The target was a protein from Bacillales annotated as a group-specific protein, and the sequence used may represent a single domain of it.

Target sequence: MIPANIKVQIDEKALKQYIHEQLEQQIQHECLLVDVIKLAILLSMSQRFIEEEFLQDPRVRQFEVRKNKKRWYWYKETTEVIKQIIEDEWNK

The binder was a 119-residue nanobody, numbered here sequentially along its chain.

Starting sequence: QVQLQESGGGLVQAGGSLRLSCAASGTDVSDDSMGWYRQAPGKQREWVAGIGRRGNLFYADFVKGRFTISRDNAKNTVFLQMNSLKPEDTAVYYCNRDVRTRYSRDEPWGKGTQVTVSS

A model of the two together, with the target as the first chain:
Amino acid sequence: MIPANIKVQIDEKALKQYIHEQLEQQIQHECLLVDVIKLAILLSMSQRFIEEEFLQDPRVRQFEVRKNKKRWYWYKETTEVIKQIIEDEWNK
Amino acid sequence: QVQLQESGGGLVQAGGSLRLSCAASGTDVSDDSMGWYRQAPGKQREWVAGIGRRGNLFYADFVKGRFTISRDNAKNTVFLQMNSLKPEDTAVYYCNRDVRTRYSRDEPWGKGTQVTVSS
Repeated sequence: MIPANIKVQIDEKALKQYIHEQLEQQIQHECLLVDVIKLAILLSMSQRFIEEEFLQDPRVRQFEVRKNKKRWYWYKETTEVIKQIIEDEWNK
Repeated sequence: QVQLQESGGGLVQAGGSLRLSCAASGTDVSDDSMGWYRQAPGKQREWVAGIGRRGNLFYADFVKGRFTISRDNAKNTVFLQMNSLKPEDTAVYYCNRDVRTRYSRDEPWGKGTQVTVSS
């Protein structure tokens, strides 16, 4: 009886495509709420900067949710309004 | 010196409409973000709507499509069209510049215009 050697070859392109599809699906199942830390990461900004620029702004603050001394923001509404504020006020 | 004068308030039955005006002097309404605010008795002043320097429109979530902010640069005037009014909309309405600055820092406010919605 001859022992069989099995070599598994992985198509790197197909694997990368599969990983991209799984990550994209996970992003589409994104958070309903985000806290201040996550929001800063999503914006590529410091927590202090977003606090000063956005989180005290009533256009943003209306989407704040508080529980047990912690703050969250409705993800979709908050990111949409921040984008509109940037479009209106930045790049002068 | 910037001066802002609100008008157009009044008594209206629920479901009715009003159009508020904010006449400005000492500034161009097109050069700043402009906003509407309201204050009911015993409550803090709250932001209602805003129009940005580039014309983007912003509304508080409780507006739910009932109000429309606009401006007429030739008249240097900002408007708030209020439709489908509810008793909870009863308040003194104010306009002011720079939504962010006005919310976080004290600045002189006008006398406002009273809106009263009866049931």

The site comprised two largely helical stretches of the target, Glu52 to Phe63 and Val81 to Lys92, with a mixture of acidic, basic and nonpolar side chains. All structures and outcomes described here were computed, and none came from an assay. Each design carried substitutions in the best binder so far, called the reference, which was initially the starting nanobody.

## Design 1: CDR2 and CDR3

With Arg53 to Tyr, Asn56 to Glu and Tyr103 to Ile, predicted affinity fell sharply. Arg53 and Asn56 had both hydrogen-bonded to target Asp88, while Tyr103 had no regular partner. The variant could not be placed reliably on the target. A glutamate beside Asp88 may have been repelled, but its effect was not isolated.

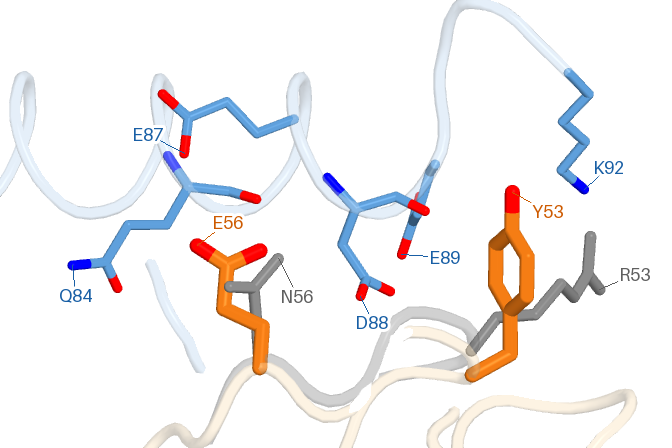
Arg53 to Tyr and Asn56 to Glu, overlaid on the reference pose near target Asp88 and Lys92, with old side chains gray, new ones orange and target residues blue. Here and below, any dashes link polar atoms that lie close in one sampled model; the text counts only contacts that most of the models share.

## Design 2: position 52

Gly52 to Asp gave a binder predicted to be far looser than the reference. This CDR2 glycine had just grazed target Asp88, and the variant found no convincing binding mode. Aspartate probably brought both crowding and like charge to a confined spot.

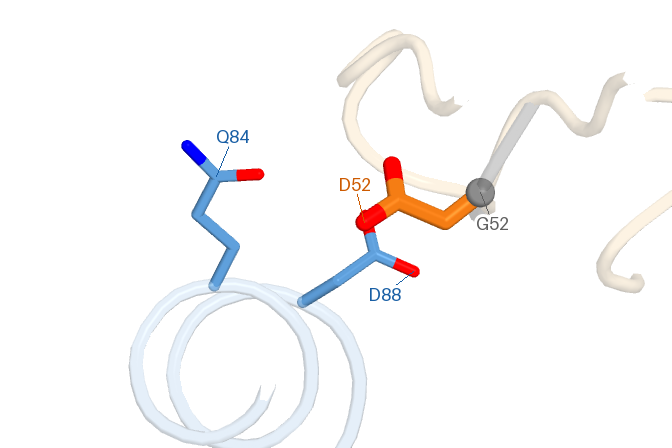
Gly52 to Asp, overlaid on the reference pose beside target Gln84 and Asp88.

## Design 3: two arginines and a valine

The binder bearing Arg54 to Lys, Val99 to Leu and Arg100 to Thr greatly underperformed the reference in the predictions. Arg54 had hydrogen-bonded to the target backbone at Glu87, Trp90 and Asn91. Val99 had rested against target Pro58 and Arg59, and Arg100 had formed salt bridges with target Glu53 and Glu89. No dependable pose emerged, and threonine's inability to form those bridges was one possible cause.

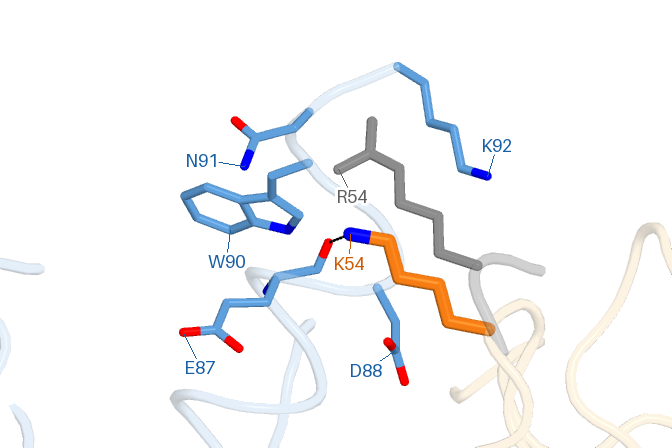
Arg54 to Lys near target Glu87, Asp88, Trp90 and Asn91.

## Design 4: positions 55, 56 and 103

With Gly55 to Pro, Asn56 to Asp and Tyr103 to Leu, the modelled interface was much poorer. Gly55 and Asn56 had both adjoined target Asp88, but the new contacts were uncertain. Proline restricts the backbone and lacks an amide hydrogen, while aspartate sets acid against acid, so either could have disrupted CDR2.

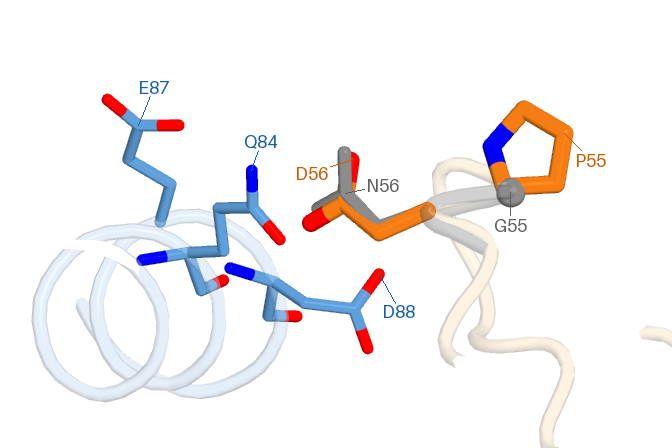
Gly55 to Pro and Asn56 to Asp, overlaid on the reference pose near target Gln84, Glu87 and Asp88.

## Design 5: position 58

Introduced into the reference, Phe58 to Tyr impaired predicted binding. The CDR2 phenylalanine had nestled against target Arg59, Val81, Gln84 and Ile85. The variant's placement was unreliable, but a hydroxyl plausibly fitted badly on this partly nonpolar surface, where it would need both room and a hydrogen-bond partner.

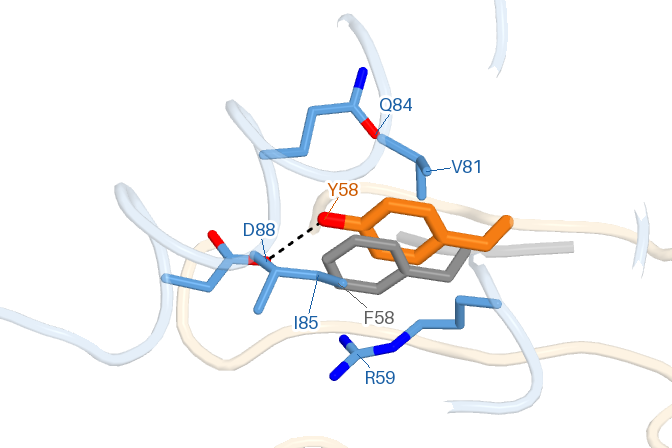
Phe58 to Tyr among target Arg59, Val81, Gln84 and Ile85.

## Design 6: position 99

With Val99 to Ala, the computed interaction suffered, and no pose could be trusted. In this reference, the CDR3 valine helped cover target Pro58 and Arg59. Removing two methyl groups may have left that patch too exposed.

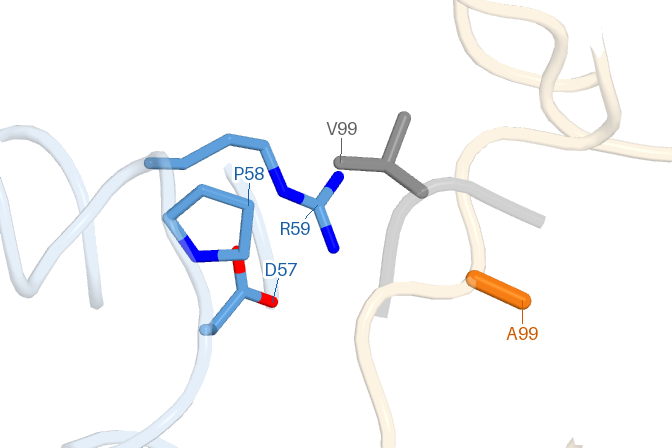
Val99 to Ala, overlaid on the reference pose near target Asp57, Pro58 and Arg59.

## Design 7: positions 52, 54 and 103

With Gly52 to Lys, Arg54 to Gly and Tyr103 to Arg, predicted affinity dropped steeply, and the complex was poorly defined. The substitutions put a long side chain next to target Asp88 and removed the arginine that had reached the target backbone. Either might have been responsible.

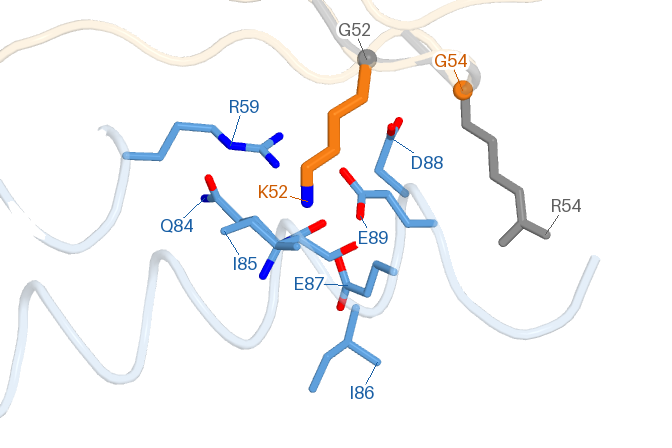
Gly52 to Lys and Arg54 to Gly, overlaid on the reference pose near target Glu87, Asp88 and Glu89.

## Design 8: position 103

Tyr103 to Arg alone was probably indistinguishable from the reference in modelled binding. Neither side chain made lasting contact with the target. This pointed to the CDR2 substitutions as the likelier source of the loss in design 7.

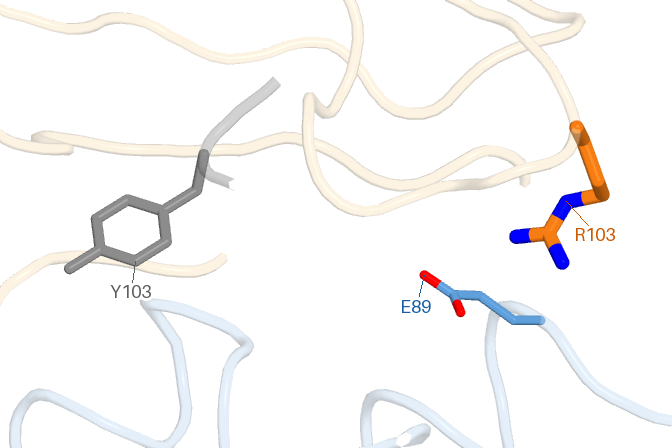
Tyr103 to Arg near target Glu89, with the reference overlaid on the new pose.

## Design 9: position 100

The binder bearing Arg100 to Phe was predicted to fall far short of the reference. Arginine had lain against target Asp57 and paired with Glu53 and Glu89, despite the nearby positive charge of target Arg59. The variant had no clear pose, consistent with a neutral ring being unable to satisfy this acidic cluster.

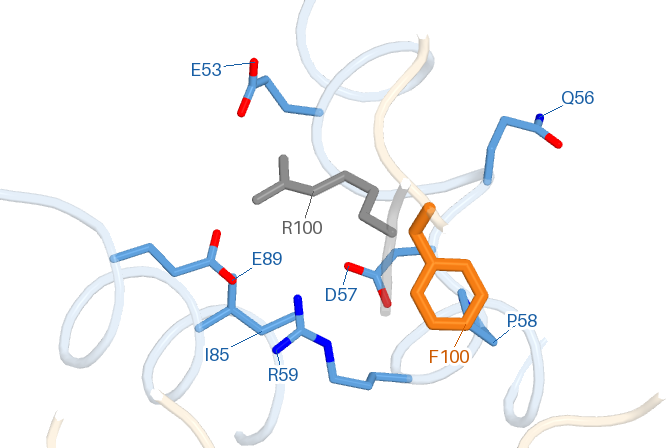
Arg100 to Phe, overlaid on the reference pose near target Glu53, Asp57, Arg59 and Glu89.

## Design 10: position 55

For Gly55 to Asn, the modelled interface was much worse, with no settled placement. Glycine had only brushed target Asp88, so lost contacts hardly explained the result. CDR2 may have needed a backbone shape that glycine adopts most easily.

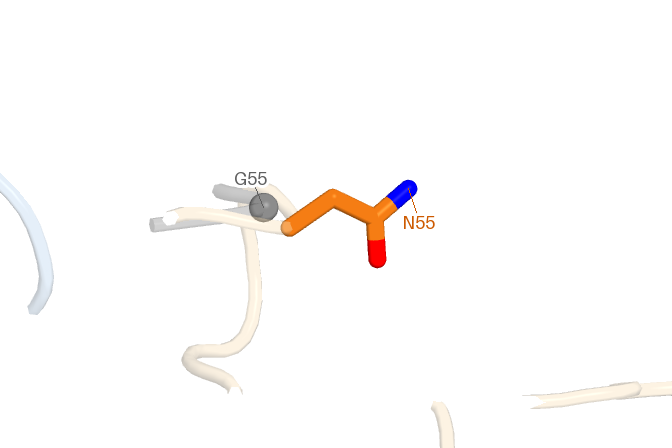
Gly55 to Asn, with no target residue close enough to be drawn.

## Design 11: position 98

Asp98 to Ile strengthened predicted binding. The CDR3 aspartate had no consistent partner, whereas isoleucine packed against target Pro58 and Arg59. A branched hydrocarbon suits a proline ring and the aliphatic stem of an arginine, and this packing apparently outweighed the loss of the binder's Arg100 salt bridge to target Glu53. This design became the reference.

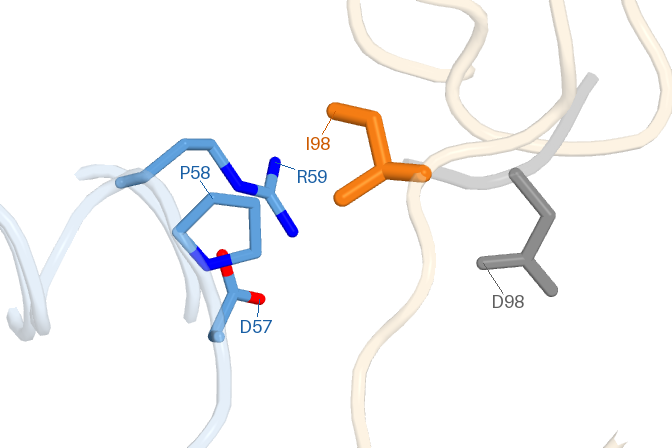
Asp98 to Ile beside target Asp57, Pro58 and Arg59.

## Design 12: position 33

With Ser33 to Met in CDR1, the computed interaction weakened. Serine's hydrogen bond to target Glu89 gave way to packing against Arg59, and binder residues 53, 54 and 56 lost their backbone hydrogen bonds to target Asp88. New contacts from the binder's Asp61 to target Phe63, and from its Arg102 to target Glu51, did not compensate. The longer side chain may have nudged CDR2 out of position.

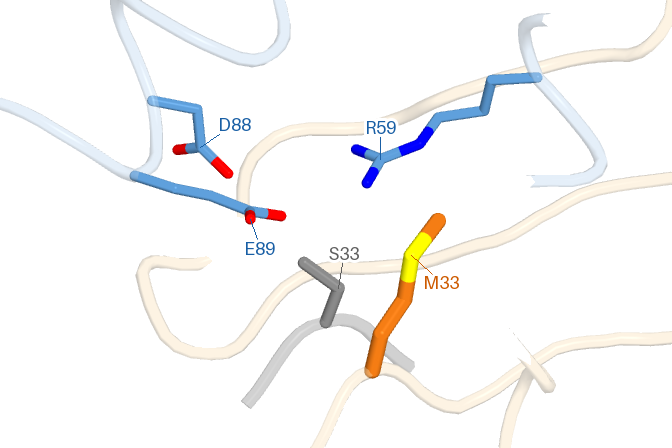
Ser33 to Met near target Arg59, Asp88 and Glu89.

## Design 13: position 54

With Arg54 to Lys alone, predicted affinity stayed about where it was. Lysine retained the contacts with target Asp88 and the hydrogen bond to the Glu87 backbone, but not those to Trp90 and Asn91. Those two bonds therefore seemed dispensable, and suspicion in design 3 shifted toward its CDR3 substitutions.

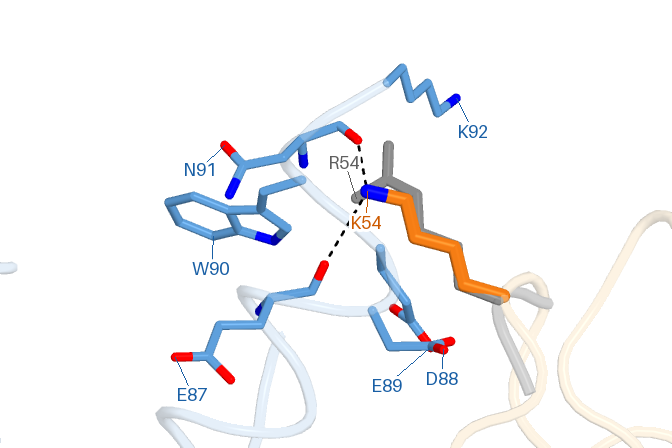
Arg54 to Lys near target Glu87, Asp88, Trp90 and Asn91.

## Design 14: position 53

Arg53 to Tyr alone was expected to bind about as tightly as the reference. A hydrogen bond to the backbone of target Glu89 disappeared, while the binder's Arg54 gained one to the backbone of Asp88. Residue 53 kept its own main-chain bond to Asp88, which may explain the tolerance. Asn56 to Glu became the stronger suspect in design 1.

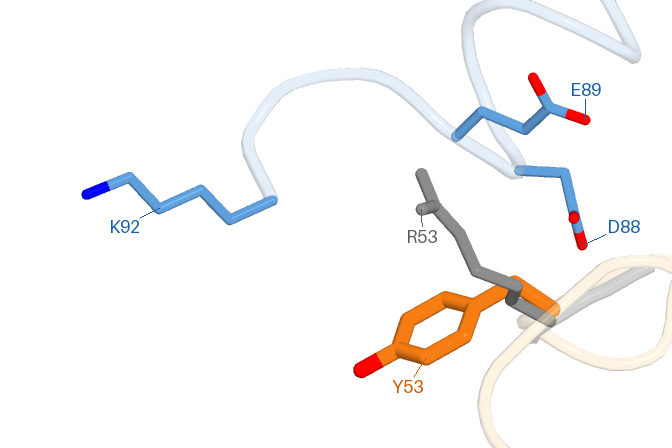
Arg53 to Tyr near target Asp88, Glu89 and Lys92.

## Design 15: position 59

The binder bearing Tyr59 to Lys in CDR2 outperformed the reference in the predictions. Tyrosine's backbone hydrogen bond to target Gln62 dwindled to a glancing contact, and the binder's Asn56 lost its backbone bond to target Asp88. The only new contact was framework Asp61 settling against target Phe63, so the contacts did not readily explain the gain. Lys59 joined Ile98 in the new reference.

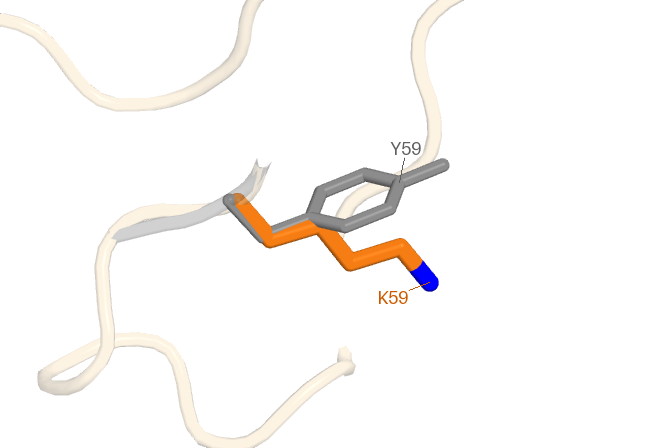
Tyr59 to Lys, with no target residue near enough to be shown.

## Design 16: position 99

For Val99 to Ser, the modelled interface was about as good as that of the reference. Valine by then only skimmed the target near Pro58, as did serine, and the binder's Arg100 regained its salt bridge to target Glu53. The contrast with design 6 suggested that Ile98 had taken over the packing on Pro58 and Arg59.

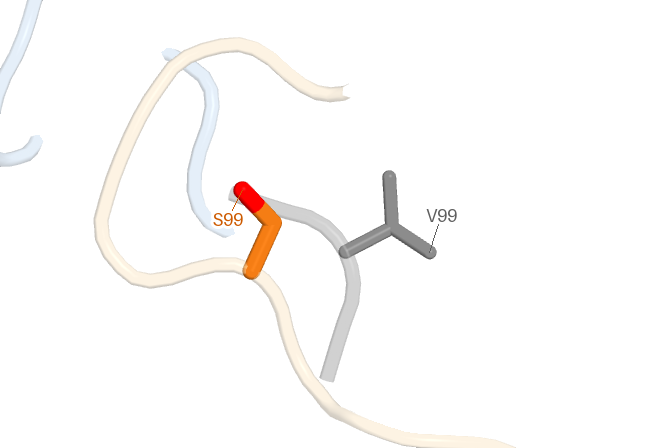
Val99 to Ser, with no target residue within drawing range.

## Design 17: position 52

Gly52 to Thr severely impaired predicted binding and left the pose unresolved. An uncharged residue had now fared as poorly as aspartate and lysine at this spot beside target Asp88. Lack of space, or a backbone that required glycine, fitted all three better than charge did.

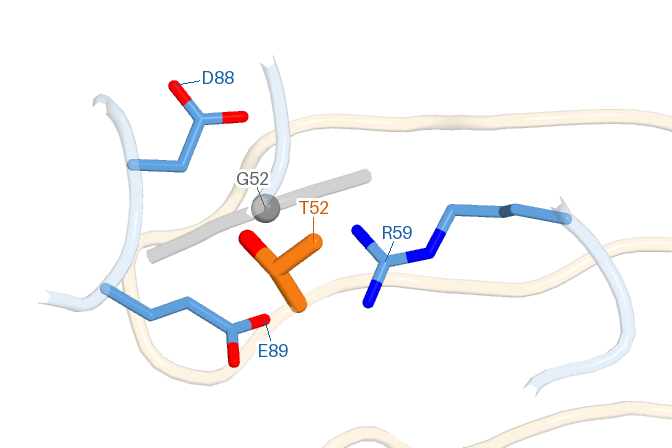
Gly52 to Thr near target Arg59, Asp88 and Glu89.

## Design 18: all three CDRs

With Ser33 to Asn, Gly55 to Leu and Arg102 to Lys, the computed interaction suffered greatly, and no credible complex formed. Ser33 had hydrogen-bonded to target Glu89, while Arg102 had scarcely reached target Glu51 and Gln56. Other substitutions at 33 and 55 had each been unfavorable alone, making those positions the likelier causes.

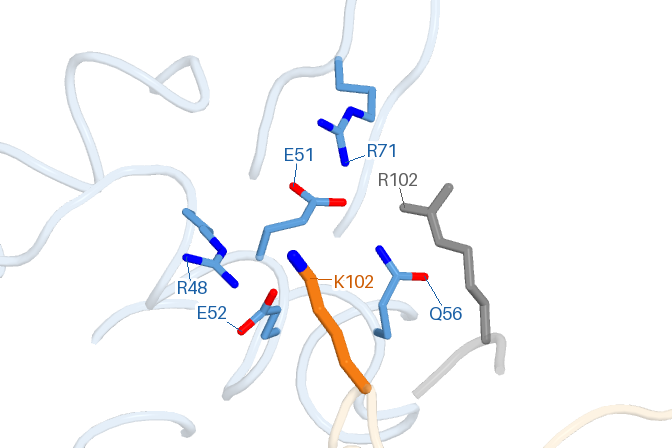
Arg102 to Lys, overlaid on the reference pose near target Glu51, Glu52 and Gln56.

## Design 19: positions 53, 56 and 104

With Arg53 to Thr, Asn56 to Thr and Ser104 to Tyr, predicted affinity rose. Thr53 kept its main-chain bond to target Asp88 and added hydrogen bonds to that residue's side chain and backbone. Thr56 preserved asparagine's contacts with Asp88 and restored the backbone bond, while Gly55 contributed another. Short hydroxyl side chains and backbone amides are well suited to cradling a carboxylate. In CDR3, Tyr104 hydrogen-bonded to target Arg61, where serine had found no stable partner. No substitution could be credited individually, and all three were kept.

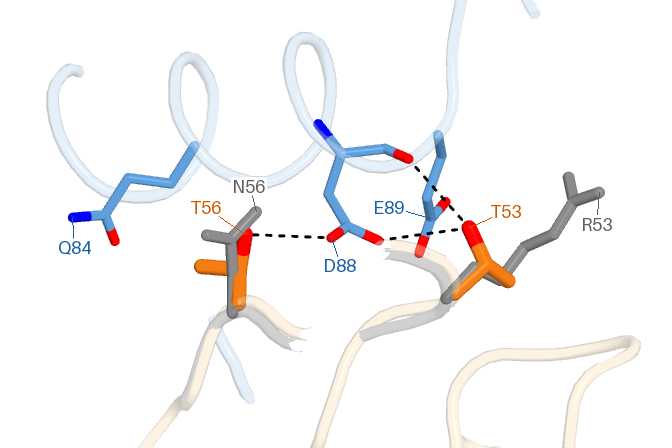
Arg53 to Thr and Asn56 to Thr near target Gln84, Asp88 and Glu89.

## What the predictions favored

Design 19 was the best overall, carrying Thr53, Thr56, Lys59, Ile98 and Tyr104. It was predicted to bind far better than the starting nanobody, although its modelled interface was only moderately certain.

Final sequence: QVQLQESGGGLVQAGGSLRLSCAASGTDVSDDSMGWYRQAPGKQREWVAGIGTRGTLFKADFVKGRFTISRDNAKNTVFLQMNSLKPEDTAVYYCNRIVRTRYYRDEPWGKGTQVTVSS

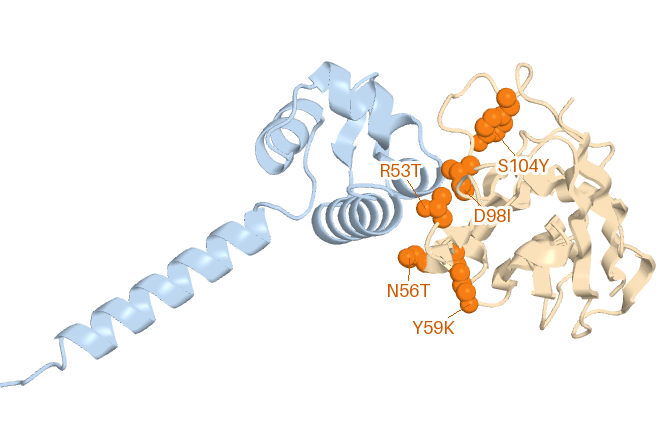
The final complex, with the target pale blue, the binder pale orange and side chains differing from the start as orange spheres.

The predictions favored a CDR2 loop that surrounded target Asp88 with hydrogen-bond donors, with threonines at 53 and 56, arginine or lysine at 54, and glycines at 52 and 55. They also favored nonpolar packing, by the binder's Trp47 and Ile98 on target Pro58 and Arg59, and by its Phe58 against target Val81 and Ile85. Target Glu89 was well served by the binder's small, polar Ser33 and positive Arg100, which also paired with target Asp57 in the final model. Lys59 helped for unclear reasons, and Tyr104 offered a hydrogen bond to target Arg61.

Position 103 tolerated arginine, and position 99 tolerated serine once Ile98 was present. The predictions argued against replacing either glycine, enlarging Ser33, adding a hydroxyl to Phe58 or removing the charge at 100, and, less directly, against an acid at 56 facing target Asp88.